The target is a YgaB family protein from Ectobacillus: MNEFDRLVEAQLKTMDQLLDLQTTLERYQIAFRTGEDVAEKILDTKQQLQGIQELFEIQTKQIIESFERDQAVHT

The starting nanobody, numbered sequentially along its chain, is: QVQLVESGGGLVQAGGSLRLSCGASGTIHDIELFGWYRQASGKQRELVASILSGDATSYADSVKGRFTISRDNAKNTVYLQMNSLKPEDTAVYYCKAIQQEGGKFYQYWGQGTQVTVSS

Structure prediction before any mutation:
């Protein structure tokens, strides 16, 4: 498996994890509106989302750069 | 749970070189990303260089060909080699790590180290 394929596979996994965290945040926000004590969990989940979103963006950049390197080798 | 400490900053003349180090300690497993960021006075913090767990690296366009990120897993240290420095590189440089554990994502920042490039 080459560098491009590894990066894409990792990003697909990251996307699944990002979607799971977004779902978790939505559930906590609903619970908060119904009076449950979840404000700290909301804040923590938002901080995690910031981290995984940044990871996703960096993976995208590296995927593009890996594709450009593969093209340079085959030209 | 992860502590990051930067070192190696200082004053250097344009055209010179510096090597920044970021020592990581604590529960340093499952780090998905180490990154170097910088913040010039009055500007937003920007990503300069990154290295993923699989050792893939990426750079901001403004530093490509001049800066190199690397890591030494035995020492739990990440480096930024900065060559051909310009006054525009003057900033506080921060190390960042993103740790994944059980589907949870944690972010850690160092305190920063000042780099000043004089013309």
């Amino acid at each position: 498996m080459n560098e491009f394929d590894r990066l894409v596979e990792a990003q697909l996994k990251t996307m699944d994890q990002l979607l799971d965290l977004q779902t978790t945040l939505e559930r906590y926000q609903i619970a908060f509106r119904t009076g449950e004590d979840v404000a700290e969990k909301i804040l923590d989940t938002k901080q995690q989302l910031q981290g995984i979103q940044e990871l996703f963006e960096i993976q995208t950049k590296q995927i593009i750069e890996s594709f450009e390197r593969d093209q340079a080798v085959h030209t | 749970q992860v502590q990051l400490v930067e070192s190696g900053g200082g004053l250097v003349q344009a055209g010179g070189s510096l090597r920044l180090s970021c020592g990581a300690s604590g529960t340093i497993h499952d780090i998905e990303l180490f990154g170097w960021y910088r913040q010039a006075s009055g500007k937003q913090r920007e990503l300069v260089a990154s290295i993923l767990s699989g050792d893939a690296t990426s750079y901001a366009d403004s530093v490509k060909g001049r800066f190199t990120i690397s890591r030494d897993n035995a020492k739990n240290t990440v480096y930024l080699q900065m060559n051909s420095l310009k006054p525009e590189d003057t900033a506080v440089y921060y190390c960042k790590a993103i740790q994944q554990e059980g589907g949870k994502f944690y972010q850690y920042w160092g305190q920063g180290t000042q780099v000043t490039v004089s013309s």

All structures and binding effects here are computed rather than measured, so experiments could show something different.

## Round 1: positions 96 and 105

The binder takes Lys96Pro/Phe105Tyr, both in CDR3. Lys96 forms a salt bridge with target Glu54, while Phe105 rests against target Gln17, Gln48 and Ile52. The pair scores far below the starting design, which remains the baseline. No reliable binding mode emerges. Proline removes the charge and restricts the backbone, making it the likelier culprit, though the tyrosine may contribute.

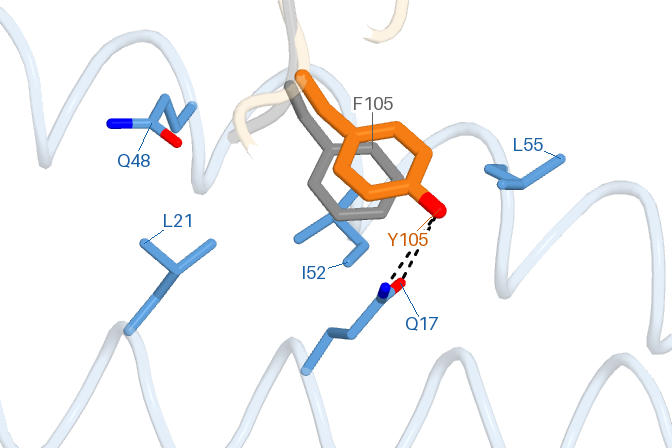
Phe105Tyr near target Gln17, Leu21, Gln48, Ile52 and Leu55, with the old side chain gray, the new one orange and the target blue. These views use one predicted model apiece and draw its polar contacts as dashes; a bond that most other predictions lack is treated as absent in the text.

## Round 2: positions 50 and 96

Ser50Arg/Lys96Leu replaces a CDR2 serine that touches target Ile58 and hydrogen-bonds to target Gln62, along with the lysine paired with target Glu54. The predicted loss is large, and the binder cannot be placed with confidence. Leucine cannot form the salt bridge, and a long, charged arginine may sit poorly beside the isoleucine.

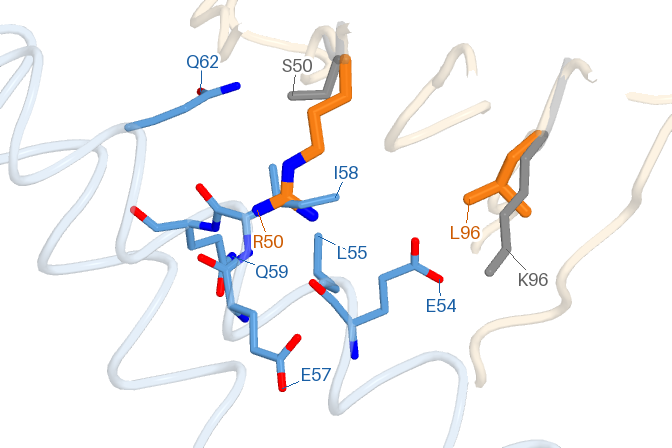
Ser50Arg/Lys96Leu overlaid on the baseline pose, near target Glu54, Ile58 and Gln62.

## Round 3: positions 59 and 103

Tyr59Phe/Gly103Asn alters a CDR2 tyrosine whose backbone hydrogen-bonds to target Lys61 and a CDR3 glycine that grazes target Gln17, Leu21 and Gln48. The predicted effect is negative. Phe59 keeps the backbone bond and Asn103 stays peripheral, so the contacts explain little. The loop may need glycine's flexibility.

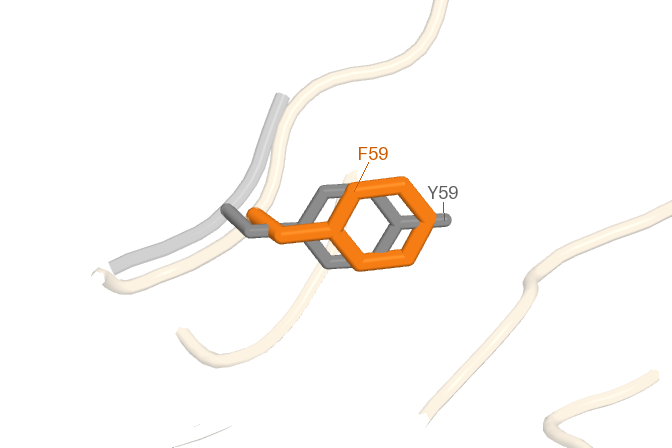
Tyr59Phe, with no target residue close enough to draw.

## Round 4: positions 98 and 107

In CDR3, Ile98Ala/Gln107Ala shortens two side chains. Ile98 lies against target Gly51 and Glu54; Gln107 touches target Gln50 and Gly51 and hydrogen-bonds to the target's Gln47 backbone. This variant scores far below the baseline, with an uncertain pose. A glycine leaves a hollow on a helix surface, and two alanines probably cannot fill the one at Gly51.

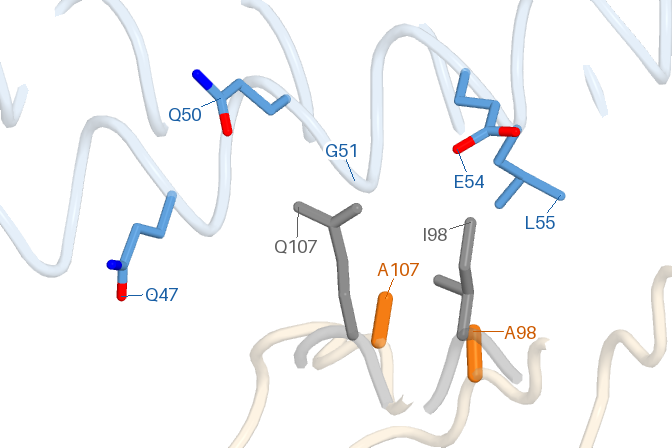
Ile98Ala/Gln107Ala overlaid on the baseline pose, near target Gln47, Gln50, Gly51 and Glu54.

## Round 5: position 52

Leu52Tyr changes a CDR2 leucine that sits against target Gln59 and Gln62. The result is a large predicted loss, with no dependable pose. This substitution acts alone, so the loss belongs to position 52, where a bulky, rigid ring probably fits less well than leucine.

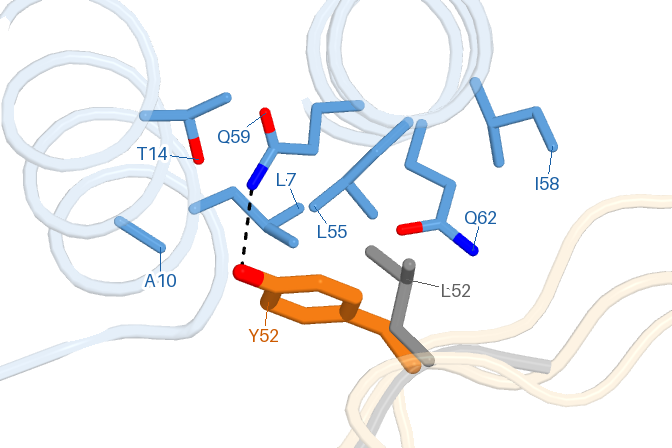
Leu52Tyr near target Leu7, Leu55, Gln59 and Gln62.

## Round 6: positions 58 and 105

Next comes Ser58Gly/Phe105Trp. Ser58, in CDR2, touches target Lys61 and Gln62 and hydrogen-bonds to target Glu65, while Phe105 contacts target Gln17, Gln48 and Ile52. The predicted effect is strongly negative. The modelled complex is too uncertain to interpret, and neither substitution can be singled out.

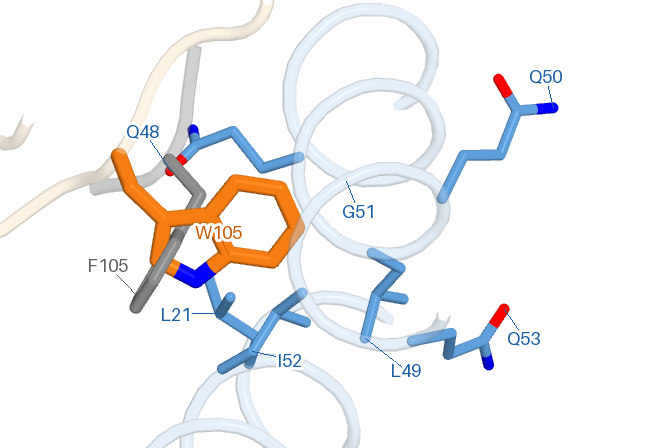
Phe105Trp overlaid on the baseline pose, near target Leu21, Gln48 and Ile52.

## Round 7: positions 32 and 105

Glu32Gln/Phe105Trp combines the same ring enlargement with neutralizing a CDR1 glutamate that lies against target Leu55. It scores above the baseline and replaces it. Trp105 keeps the backbone hydrogen bond to target Gln48, still meets target Ile52, and now reaches target Leu21 and Leu55. Gln32 only brushes that Leu55, and binder Gln100 gains a hydrogen bond to target Gln17. Wider hydrophobic coverage and one less charge beside a leucine could both help.

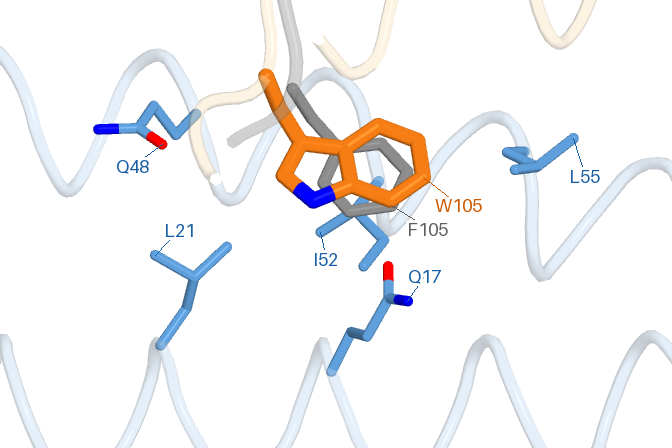
Phe105Trp among target Gln17, Leu21, Gln48, Ile52 and Leu55.

## Round 8: position 56

Ala56Ser adds a hydroxyl to a CDR2 residue whose backbone hydrogen-bonds to target Gln62. A predicted gain follows, and the serine joins the baseline. Ser56 retains that bond, adds one to target Glu3 and touches target Leu7. The small polar group appears to tie in the target's N-terminal helix without disturbing the existing fit.

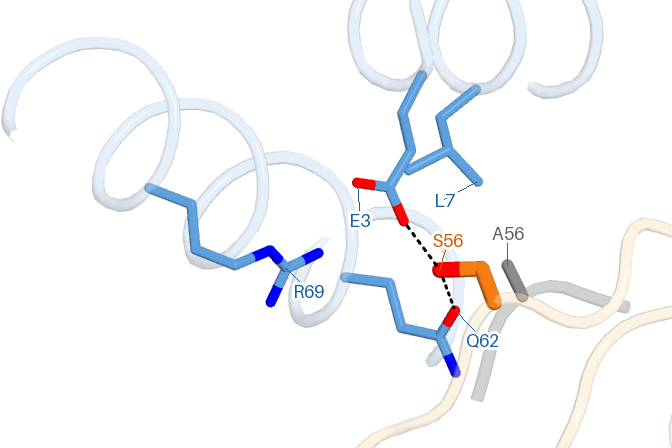
Ala56Ser near target Glu3, Leu7 and Gln62.

## Round 9: positions 52 and 59

Leu52Lys/Tyr59Asp puts charges in place of the leucine against target Gln62 and the tyrosine whose backbone binds target Lys61. The design scores far below the baseline. Asp59 keeps the backbone bond and Lys52 hydrogen-bonds to target Gln62, but binder Ser50 loses its bond to that glutamine and binder Ser56 loses target Glu3. The new bond seems to come at the expense of the existing network.

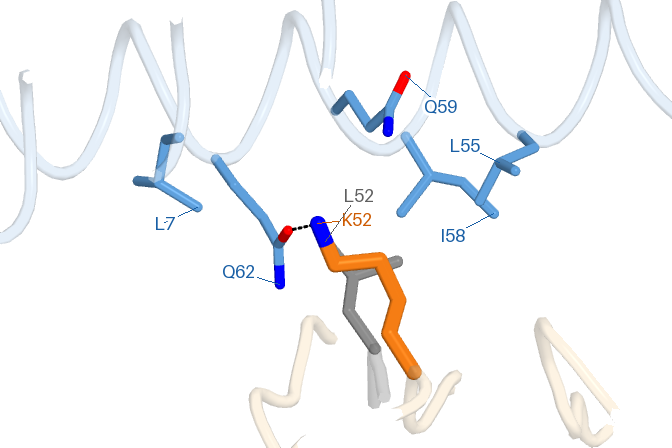
Leu52Lys near target Leu7, Gln59 and Gln62.

## Round 10: positions 52 and 98

Leu52Phe/Ile98Phe swaps in rings for the leucine beside target Gln62 and the isoleucine over target Gly51 and Glu54. The prediction is a loss. The binder shifts, with Phe52 meeting target Glu3, Arg6, Leu7 and Ala10, and Phe98 moving to target Leu55. The rings probably cannot occupy the original sites, and their new contacts do not compensate.

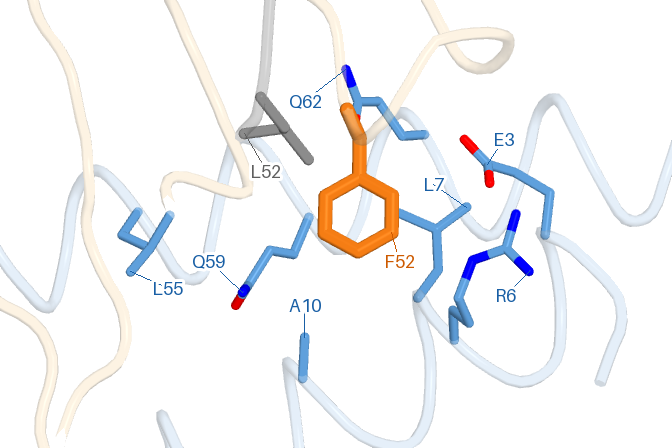
Leu52Phe near target Glu3, Arg6, Leu7 and Ala10.

## Round 11: positions 57 and 96

Thr57Val/Lys96Gln changes a CDR2 threonine at the fringe of target Gln62 and Glu65, plus the lysine bridging to target Glu54. This pair scores below the baseline. Val57 remains marginal, Gln96 only skims the glutamate, and binder Gln107 loses its bond to the target's Gln47 backbone. The missing positive charge is the likeliest cause, consistent with rounds 1 and 2.

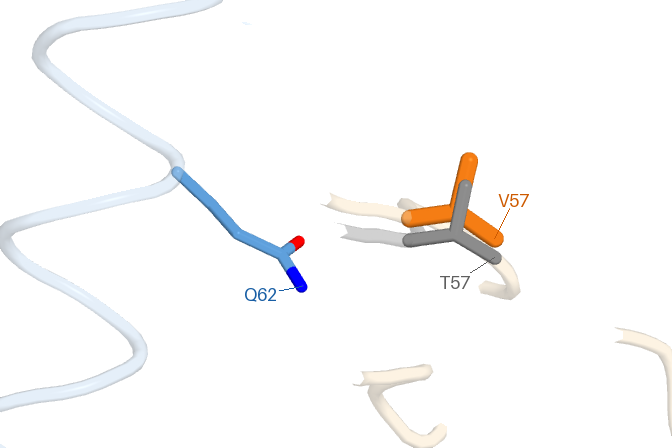
Thr57Val beside target Gln62.

## Round 12: positions 33 and 50

Leu33Ile/Ser50Thr alters a CDR1 leucine and a CDR2 serine that both touch target Ile58, the serine also bonding to target Gln62. The predicted loss is large. Those contacts survive and Ile33 adds target Leu55, but the binder's framework Leu47 leaves target Ile58. Branching near the backbone may upset the fit, though the contacts hardly explain so big a drop.

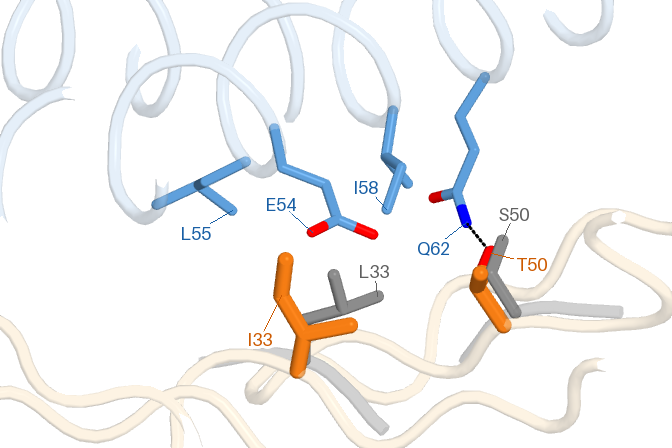
Leu33Ile/Ser50Thr near target Leu55, Ile58 and Gln62.

## Round 13: position 58

Ser58Ala removes the hydroxyl that bonds to target Glu65 from a residue also touching target Lys61 and Gln62. The predicted effect is neutral, and the baseline stands. Ala58 touches all three, while the backbones of binder Ser50 and Tyr59 gain bonds to target Gln62 and Glu65, respectively. The hydroxyl looks dispensable.

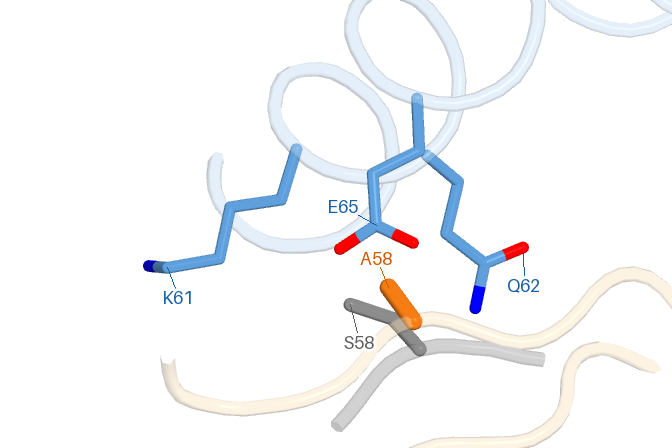
Ser58Ala near target Lys61, Gln62 and Glu65.

## Round 14: positions 50 and 104

Ser50His/Lys104Arg replaces the serine contacting target Ile58 and Gln62, and a CDR3 lysine that touches target Gln48 and, in the current baseline, pairs with target Asp44. The variant scores level with the baseline and is not kept. Arg104 preserves both interactions. His50 touches the isoleucine without bonding to target Gln62, but binder Ser58 picks up such a bond, perhaps compensating.

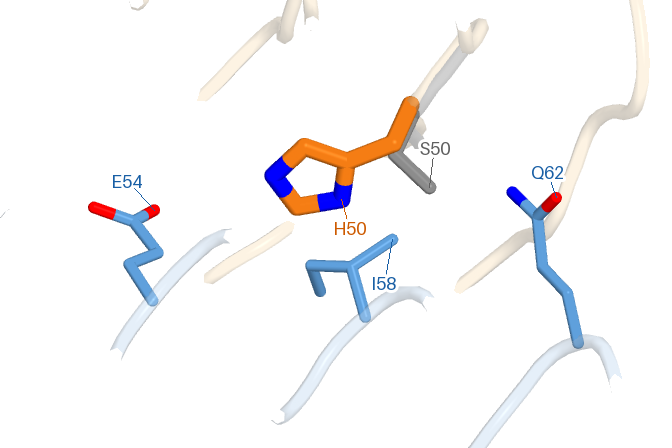
Ser50His near target Glu54, Ile58 and Gln62.

## Round 15: positions 50 and 57

Ser50Asn/Thr57Ser varies the same serine, along with the threonine loosely adjoining target Gln62 and Glu65. Here the predicted effect is negative. Asn50 keeps the serine's contacts and Ser57 stays marginal, but binder Lys104 loses its salt bridge to target Asp44. That may matter, though the local contacts do not explain this distant change.

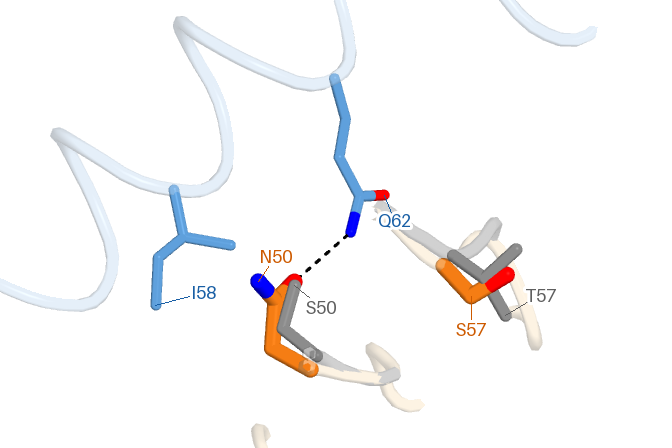
Ser50Asn/Thr57Ser near target Ile58 and Gln62.

## Round 16: positions 58 and 104

Ser58Gly/Lys104Arg changes the serine against target Lys61, Gln62 and Glu65, and the lysine at target Asp44 and Gln48. It brings a predicted gain and becomes the baseline. Arg104 holds the lysine's contacts, Gly58 hardly reaches the target, and binder Ser50 leaves target Ile58. The contacts do not account for the gain; arginine may make a better salt bridge, or glycine may relax CDR2. Both substitutions from round 6 are now present, so their effects evidently depend on context.

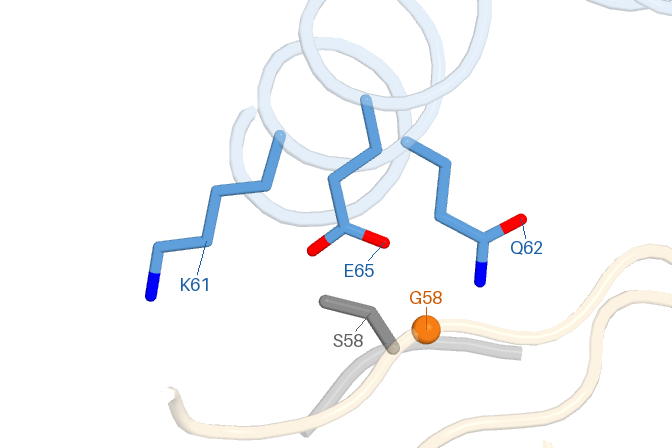
Ser58Gly near target Lys61, Gln62 and Glu65.

## Round 17: positions 52 and 56

Leu52Phe/Ser56Val alters the leucine against target Gln62 and the serine that bonds to target Glu3 and Gln62 and touches target Leu7. The combination scores far below the baseline. Phe52 spreads across target Leu7, Ala10, Leu55, Gln59 and Gln62, but Val56 cannot bond to target Glu3, and binder Ser50 loses its bond to target Gln62. Extra hydrophobic contact appears a poor trade for these polar links.

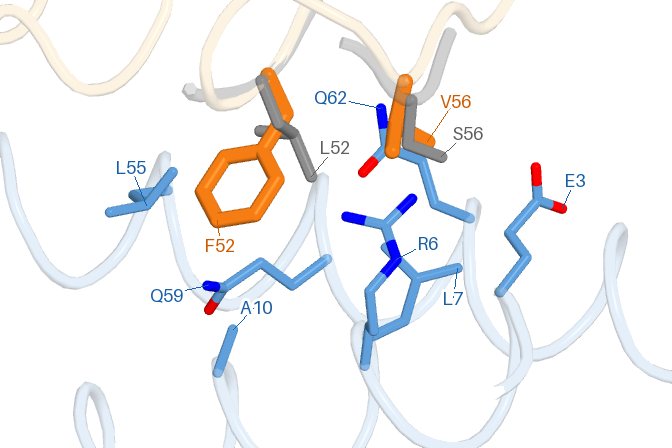
Leu52Phe/Ser56Val near target Glu3, Leu7, Ala10, Leu55 and Gln62.

## Round 18: position 100

Gln100Leu changes a CDR3 glutamine that by now only grazes target Gln17. The prediction is essentially unchanged, so the glutamine stays. Leu100 is just as peripheral, suggesting that this position contributes little.

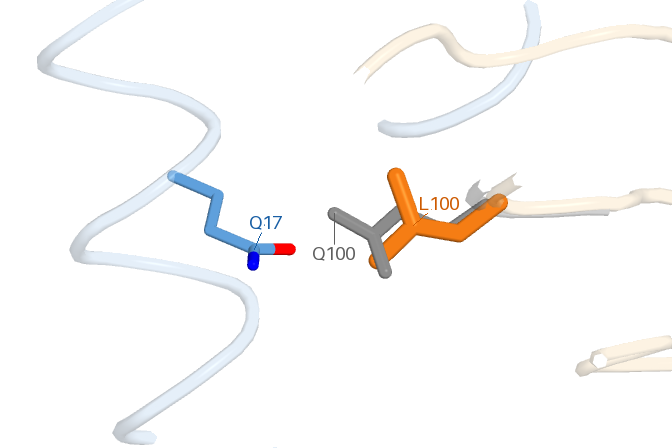
Gln100Leu beside target Gln17.

## The resulting design

The best design is the round 16 baseline, carrying Glu32Gln/Ala56Ser/Ser58Gly/Lys104Arg/Phe105Trp. It scores far above the start, with a confidently predicted interface.

Its sequence is: QVQLVESGGGLVQAGGSLRLSCGASGTIHDIQLFGWYRQASGKQRELVASILSGDSTGYADSVKGRFTISRDNAKNTVYLQMNSLKPEDTAVYYCKAIQQEGGRWYQYWGQGTQVTVSS

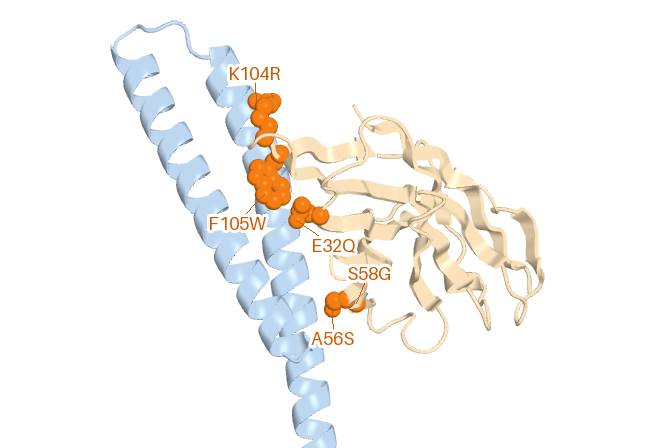
The final complex, with the target pale blue, the binder pale orange and the substituted side chains as orange spheres.

## What this target wants

The predictions favor a binder that follows the target helix from Asp44 to Glu65, meeting its acidic residues with positive charges: Arg104 at Asp44, Lys96 at Glu54 and framework Lys64 at Glu65. Binder Tyr37 also hydrogen-bonds to target Glu54.

Between these anchors, they favor a large aromatic, Trp105, over target Leu21, Ile52 and Leu55, with neutral Gln32 nearby. Binder Ile98 and Gln107 cover target Gly51, while binder Leu33 and Leu47 meet target Ile58. In CDR2, Ser50 and Ser56 supply small hydrogen-bonding groups for target Gln62, with Ser56 also reaching target Glu3, and position 58 can be as small as glycine.

The predictions disfavor rings or lysine in place of Leu52, removing the charge at 96, shortening 98 and 107 together, and combining Ile33 with Thr50. Most of these lessons come from paired substitutions; only the gain from Ala56Ser and the loss from Leu52Tyr can be assigned to a single residue.